# Reading an antibody interface with ribosomal protein uL29

A glutamine, able to both donate and accept hydrogen bonds, projects from a helix amid the charged and nonpolar side chains of this site. The target is large ribosomal subunit protein uL29 from Phycisphaerales, and the binder is an antibody Fv.

Target sequence: MKASEIKKLSDDQIAAEIKTTRRQIFDLRSQAVTEKLENPGQKSVLRRDVARLLTEKRQRDIAAKGA

Starting design: VH: QVQLVQSGAEVKKPGSSVKVSCKASGGTFSSYLFSWVRQAPGQGLEWMGWIVSIYKKTNYAQKFQGRVIITADESSNTAYMELNSLKSEDTAVYYCAKSLEVVNLLSLKRSNGALGIWGQGTMVTVSS VL: DIVLTQTPLSLPVSLGDQASISCRSSQSVVDSDGNTYLHWYLQKPGQSPKLLIYKTSKRFSGVPDRFSGSGSGTDFTLKISRVEAEDLGVYFCSQADSSLRITFGAGTKLELK

Structure prediction before any mutation:
């Protein structure tokens, strides 16, 4: 997910996507305990997505306080 | 490992409805795309729609919009497909299939619609 | 919707032959990031379809290396270097668009001469 795509999201969409992506990472961890994952790199991609979403959320939180 | 087990064969009359179940065992459910695909005798594969239960989101093929309802029960790891107003041309084997990867609908570039695990199929026969 | 056209519809072979199956899409299935969402399935007689190749060229778990996929843009090929008896059946190409709407090719029946 590119930063430009994240900037198009509303604050509510960013919050919802953080929650969803974190659940997806958790599910992949649980699945990996009991079965082989066909795409083991997908968890790493999702972690990067969460980091980018959190960065954008923080930037918006800072901007709102400055206003 | 993950298996998809579907409900048994059904014989239906024209005008009635059918509801086919697909239970995922041995794996995770909510973050994956569960698709319904049918195959009429001697014919190819026809996508009907899917559900991704973590997003509470469905998508239906245009041909089936208004006649198909796809639902999921996360507590039982079961997806359902209901097809209404049955006609003889709805006679087919109905498959459920699970996506290979976790689906992220806000970043479609990281998902693929490859269907890694398929159920055994459910024959639905519609006859007078 | 994206239409996938497979050729041939029937492919008679002898065991040990090389086989080649074509899939052409009505629109590009290559995304702006270079990823390609074109997949191949095999349906053996009396069985459910099974995934063979995903994202054009990636073999699914347990798929022998005699299967290879290639292509770009709108033209895609599945090759079998030496056909074995368990390879007989119907091959379908498939894609999912940016909304994850799925379409299939009509199928290619790989059968003995």

All structures and mutation effects here are computed predictions, not measurements. Numbering is sequential along each chain, without an antibody scheme. Each candidate is built from and compared with the baseline, the best design so far.

## Candidate 1

Q: In CDR-H3, heavy-chain L100 rests against target E38, E101 hydrogen-bonds to target N39, and N104 to target E17. Is L100→I/E101→R/N104→Y likely to reinforce the interaction?

A: Yes, it is likely much reinforced, and this becomes the baseline. In a shifted pose, Y104 lies against target Q42, V45 and L46, while R101 hydrogen-bonds to target N39 and the E38 backbone. The backbone of heavy-chain I100 also bonds to target N39. Covering a nonpolar patch with an aromatic ring may help, though no mutation is isolated.

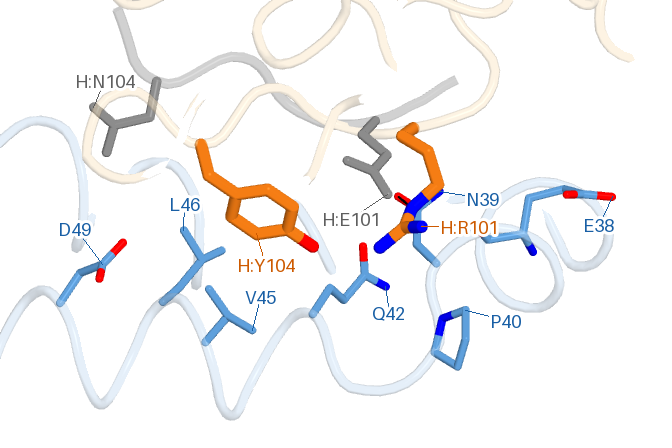
Heavy-chain N104→Y/E101→R, with old side chains gray, new ones orange, and target residues including E38, N39, V45 and L46 blue. In every panel, a dashed line is a polar contact in that particular model; the text counts only contacts that most of the models share.

## Candidate 2

Q: Heavy-chain S30 hydrogen-bonds to target D27, heavy-chain V102 contacts target N39, and light-chain F60 meets target E38. Could S30→Y/V102→I/F60→A give a tighter hold?

A: No, a looser hold is predicted. The antibody sits differently, with Y30 on target K19, I102 on target T20 and Q24, and A60 lacking a stable partner. Tyrosine may be too bulky for serine's place.

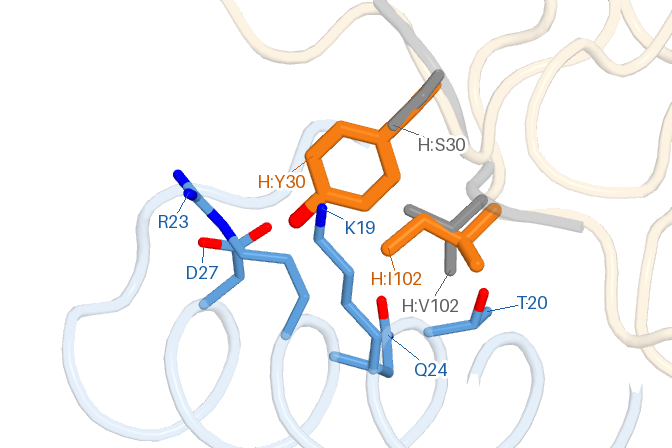
Heavy-chain V102→I/S30→Y near target K19, T20 and Q24, with the old binder overlaid on the new pose.

## Candidate 3

Q: Heavy-chain V102 contacts target N39, and Y104 covers target Q42, V45 and L46. Does V102→I/Y104→N make a better or a worse binder?

A: A worse one, by prediction. I102 meets target L28 and Q42, while N104 touches target L46 and hydrogen-bonds to D49. The small amide probably cannot replace the ring's broad coverage.

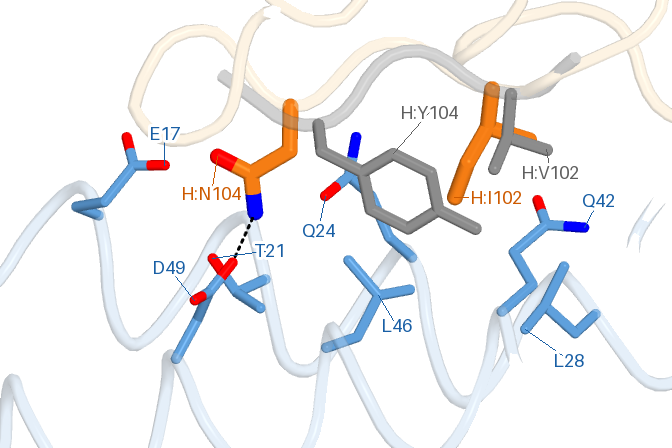
Heavy-chain Y104→N/V102→I with target L28, Q42, L46 and D49.

## Candidate 4

Q: In CDR-H1, heavy-chain T28 contacts target S30, Q31 and E35, while Y32 hydrogen-bonds to target Q31 and leans on E35. Is T28→V/Y32→L predicted to be the better binder?

A: No, it is predicted far worse. The pose shifts, and although V28 keeps a backbone bond to target E35, L32 only grazes target E35 and L37. Both mutations remove hydroxyls, which this polar surface may favor.

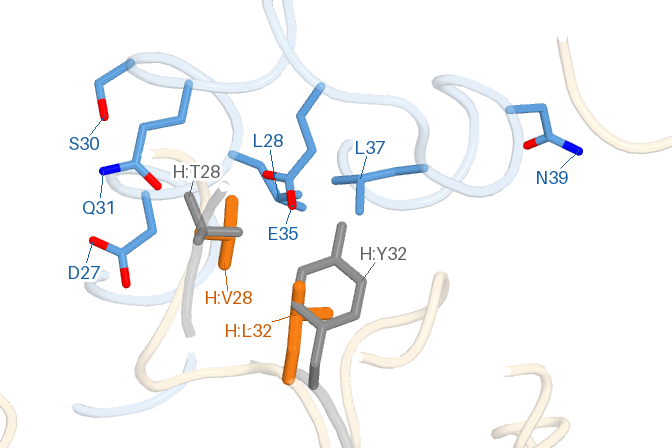
Heavy-chain T28→V/Y32→L with target Q31, E35 and L37.

## Candidate 5

Q: Heavy-chain G27 brushes target A32 and E35, V102 contacts target N39, and L105 skims target E17. Is G27→T/V102→T/L105→Y likely to reinforce the interaction?

A: No, it is likely undermined. T27 hydrogen-bonds to target E35, Y105 rests on target E17, and T102 retains only its backbone bond to target N39. Heavy-chain T28 loses its contacts with target S30, Q31 and E35, perhaps outweighing the gains.

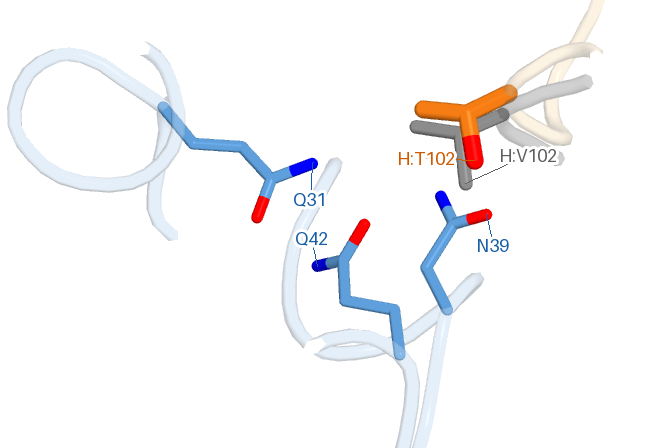
Heavy-chain V102→T with target Q31, N39 and Q42.

## Candidate 6

Q: Heavy-chain S31 hydrogen-bonds to target Q24, and R110 lies against target V45, near the like charge of target R48. Could S31→N/R110→I tighten the hold?

A: No, a far looser hold is predicted. The antibody cannot be placed reliably, so contacts offer no explanation.

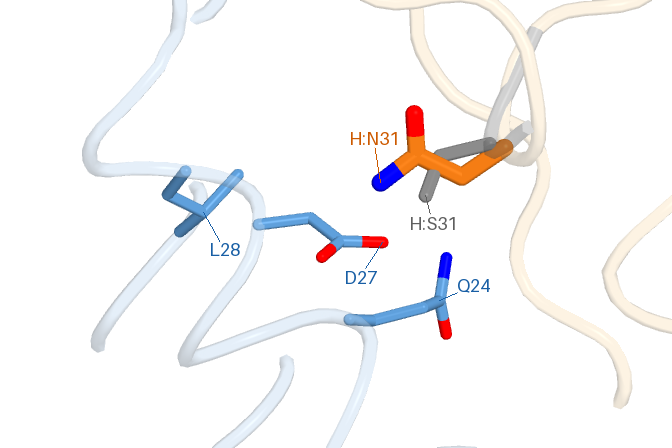
Heavy-chain S31→N overlaid on the earlier pose, with target Q24, D27 and L28.

## Candidate 7

Q: Heavy-chain Y55, in CDR-H2, covers target T20 and hydrogen-bonds to Q24. Heavy-chain R110 meets target V45, and light-chain F60 meets target E38. Does Y55→L/R110→D/F60→N make a better or a worse binder?

A: A much worse binder is expected. L55 scarcely reaches target T20 and Q24, and neither D110 nor N60 keeps a lasting contact. The shorter side chains plausibly give up too much packing.

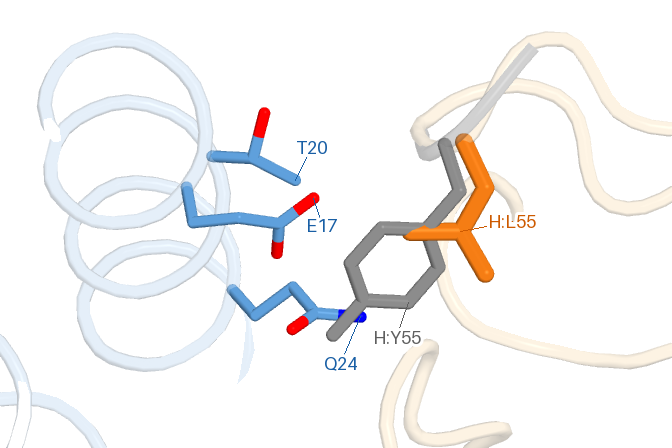
Heavy-chain Y55→L with target E17, T20 and Q24.

## Candidate 8

Q: Heavy-chain I100 and V102 both make backbone hydrogen bonds to target N39. Is I100→M/V102→I predicted to be the better binder?

A: Yes, it is predicted better and becomes the baseline. Both bonds persist, while M100 reaches target E38 and I102 reaches target L46. Added packing probably helps, but V102→I also appears in losing candidates, so its value may depend on the accompanying mutations.

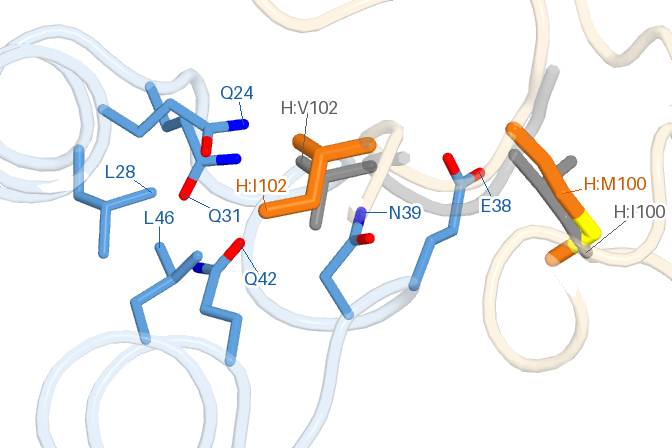
Heavy-chain V102→I/I100→M with target E38, N39 and L46.

## Candidate 9

Q: Heavy-chain Y104 spans target Q42, V45 and L46, and R110 also touches target V45. Is Y104→K/R110→H likely to reinforce the interaction?

A: No, it is likely severely undermined. K104 touches target L46 and forms a salt bridge with D49, but H110 has no stable partner and heavy-chain Y55 leaves target Q24. The charge pair apparently cannot repay the lost packing.

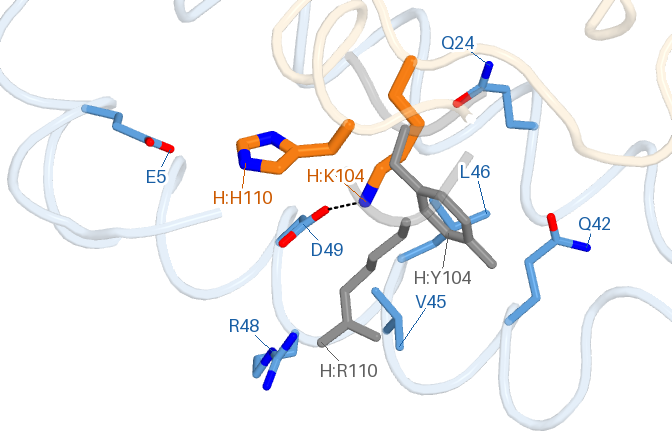
Heavy-chain Y104→K/R110→H with target V45, L46, R48 and D49.

## Candidate 10

Q: Heavy-chain S30 now only brushes target R23 and D27, while R110 rests on target V45. Could S30→E/R110→N give a tighter hold?

A: No, the modelled hold is far looser. In a different pose, E30 forms a salt bridge with target K19, and N110 makes no persistent contact. Either the new charge or the lost arginine could unsettle the earlier arrangement.

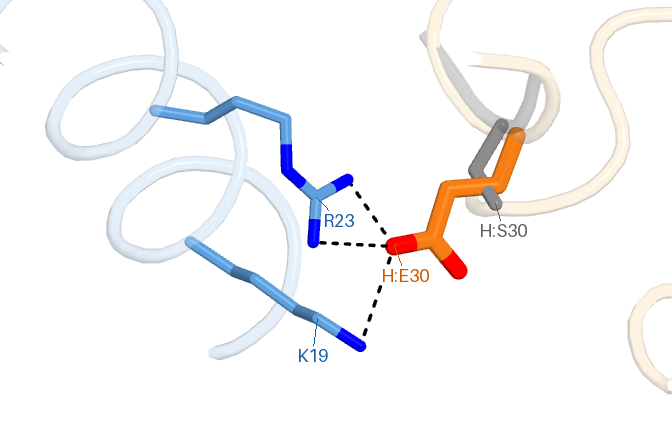
Heavy-chain S30→E near target K19 and R23, with the old binder overlaid on the new pose.

## Candidate 11

Q: Heavy-chain Y104 and R110 share target V45, while S107 grazes target M1 and D49. Does Y104→N/S107→R/R110→Y make a better or a worse binder?

A: A worse one, as computed. N104 hydrogen-bonds to target T21 and Q24, and Y110 finds no steady partner. R107 pairs with target D49 but approaches the positive target R52. That repulsion, the lost ring at 104, or heavy-chain Y55 leaving target Q24 could each contribute.

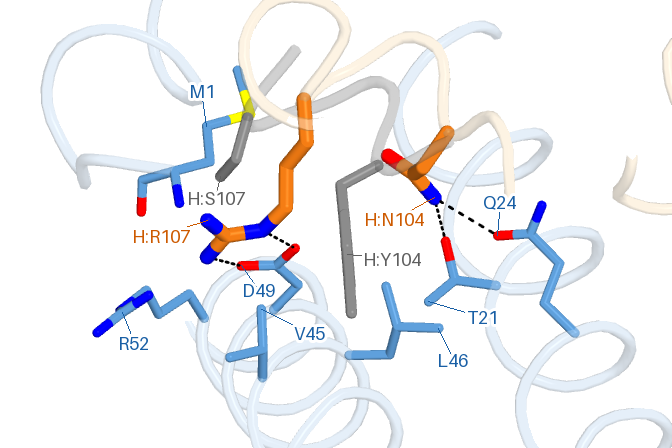
Heavy-chain Y104→N/S107→R with target T21, Q24, D49 and R52.

## Candidate 12

Q: Heavy-chain S53, in CDR-H2, has no consistent target contact. Is S53→P predicted to be the better binder?

A: Yes, it is predicted better and becomes the baseline. P53 also stays clear of the target, so contacts do not explain the gain. Proline restricts the backbone and may steady neighboring heavy-chain I54 and Y55.

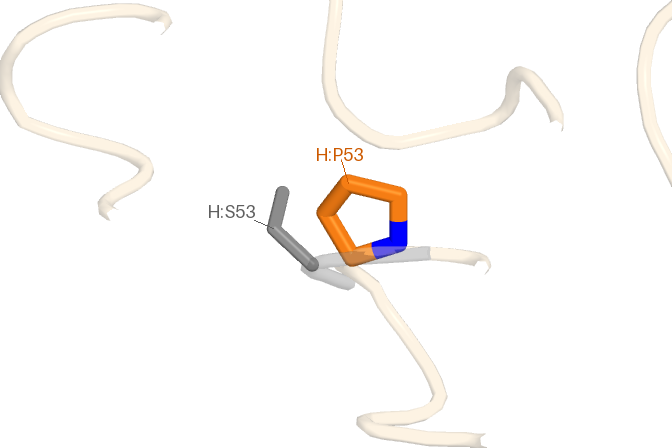
Heavy-chain S53→P, with no target residue near enough to draw.

## Candidate 13

Q: Heavy-chain G27 skims target A32 and E35, and heavy-chain S30 skims target R23 and D27. Is G27→S/S30→F likely to reinforce the interaction?

A: No, it is likely undermined. F30 lies on target D27 and S27 hydrogen-bonds to target E35, but heavy-chain T28 loses its bonds to that glutamate. As with G27→T, a new hydroxyl may compete with its neighbor.

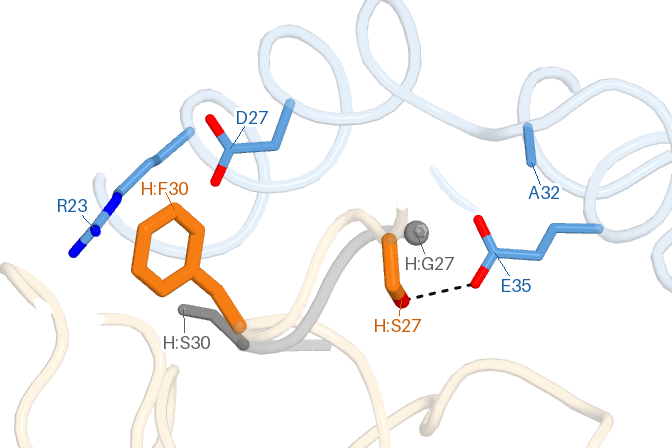
Heavy-chain S30→F/G27→S with target R23, D27, A32 and E35.

## Candidate 14

Q: Heavy-chain L108, in CDR-H3, lacks a regular target partner. Could L108→S tighten the hold?

A: No, the predicted hold stays similar, and the baseline keeps leucine. S108 merely brushes target M1, suggesting that this position contributes little.

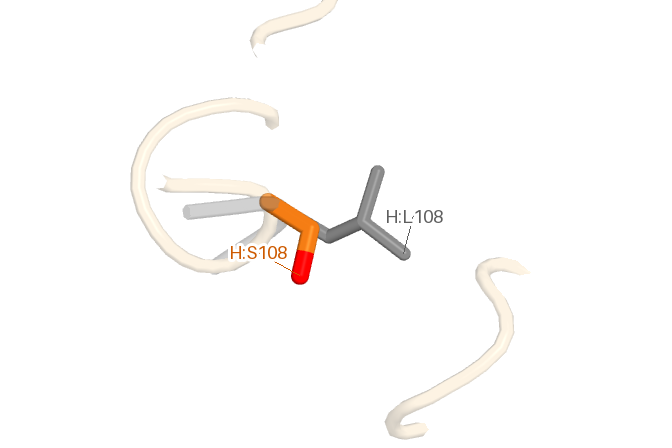
Heavy-chain L108→S, with no target residue close enough to show.

## Candidate 15

Q: Heavy-chain S31 hydrogen-bonds to target Q24, and heavy-chain I102 nestles against target N39 and L46. Does S31→H/I102→Q make a better or a worse binder?

A: A far worse one is predicted. The pose shifts, both new side chains only graze target Q24, and heavy-chain Y55 loses its hydrogen bond there. Bulk at 31 or polarity at 102 may spoil the fit.

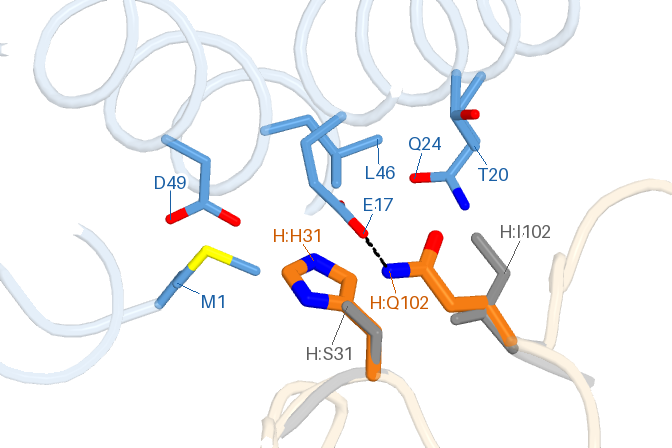
Heavy-chain I102→Q/S31→H near target T20, Q24 and L46, with the old binder overlaid on the new pose.

## Candidate 16

Q: Heavy-chain S31 bonds to target Q24, I54 covers target T20, R23 and Q24, and light-chain I102 has no stable target contact. Is heavy-chain S31→R/I54→V with light-chain I102→L predicted to be the better binder?

A: No, it is predicted far worse, with no dependable pose to interpret. Every larger residue tried at heavy-chain 31 accompanies a steep decline, hinting at limited room, though none is tested alone.

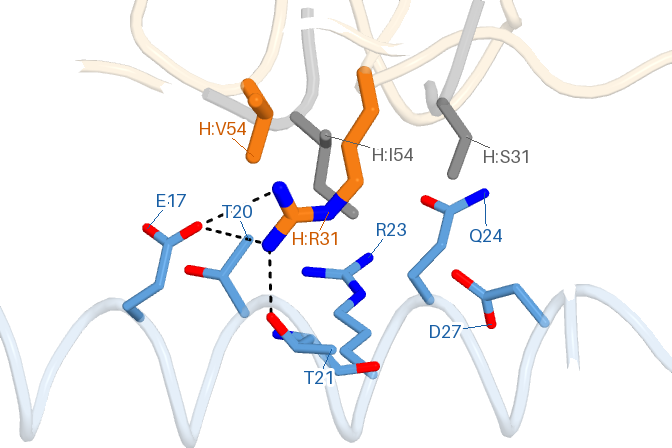
Heavy-chain S31→R/I54→V with target T20, R23 and Q24.

## What this target wants

Candidate 12 is the best design, predicted to bind far better than the start, with a confidently modelled interface. It carries heavy-chain S53→P/L100→M/E101→R/V102→I/N104→Y.

Final design: VH: QVQLVQSGAEVKKPGSSVKVSCKASGGTFSSYLFSWVRQAPGQGLEWMGWIVPIYKKTNYAQKFQGRVIITADESSNTAYMELNSLKSEDTAVYYCAKSMRIVYLLSLKRSNGALGIWGQGTMVTVSS VL: DIVLTQTPLSLPVSLGDQASISCRSSQSVVDSDGNTYLHWYLQKPGQSPKLLIYKTSKRFSGVPDRFSGSGSGTDFTLKISRVEAEDLGVYFCSQADSSLRITFGAGTKLELK

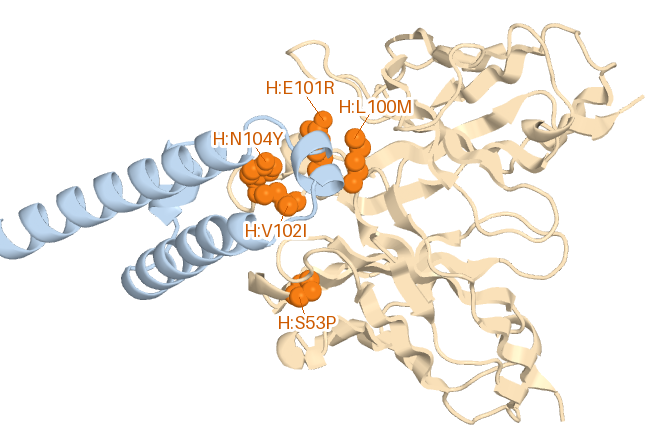
The final complex, with the target pale blue, the binder pale orange, and side chains that differ from the start as orange spheres.

The predictions favor an interface carried by the heavy chain, although most mutations come in groups and individual roles remain inferences. In CDR-H3, they favor an aromatic at 104 over target Q42, V45 and L46, and nonpolar side chains at 100 and 102 whose backbones bond to target N39. Arginines fit at 101, by the target E38 backbone, and at 110, against target V45.

Around target Q24, they favor small, polar heavy-chain S31, nonpolar I54 and aromatic Y55, with proline at 53. Along target Q31 and E35, they favor hydroxyl-bearing heavy-chain T28 and Y32. Light-chain F60 adds a ring against target E38.

The predictions argue against enlarging heavy-chain G27, S30 or S31, replacing the interface tyrosines or R110, and gaining a salt bridge or hydrogen bond at the expense of existing packing.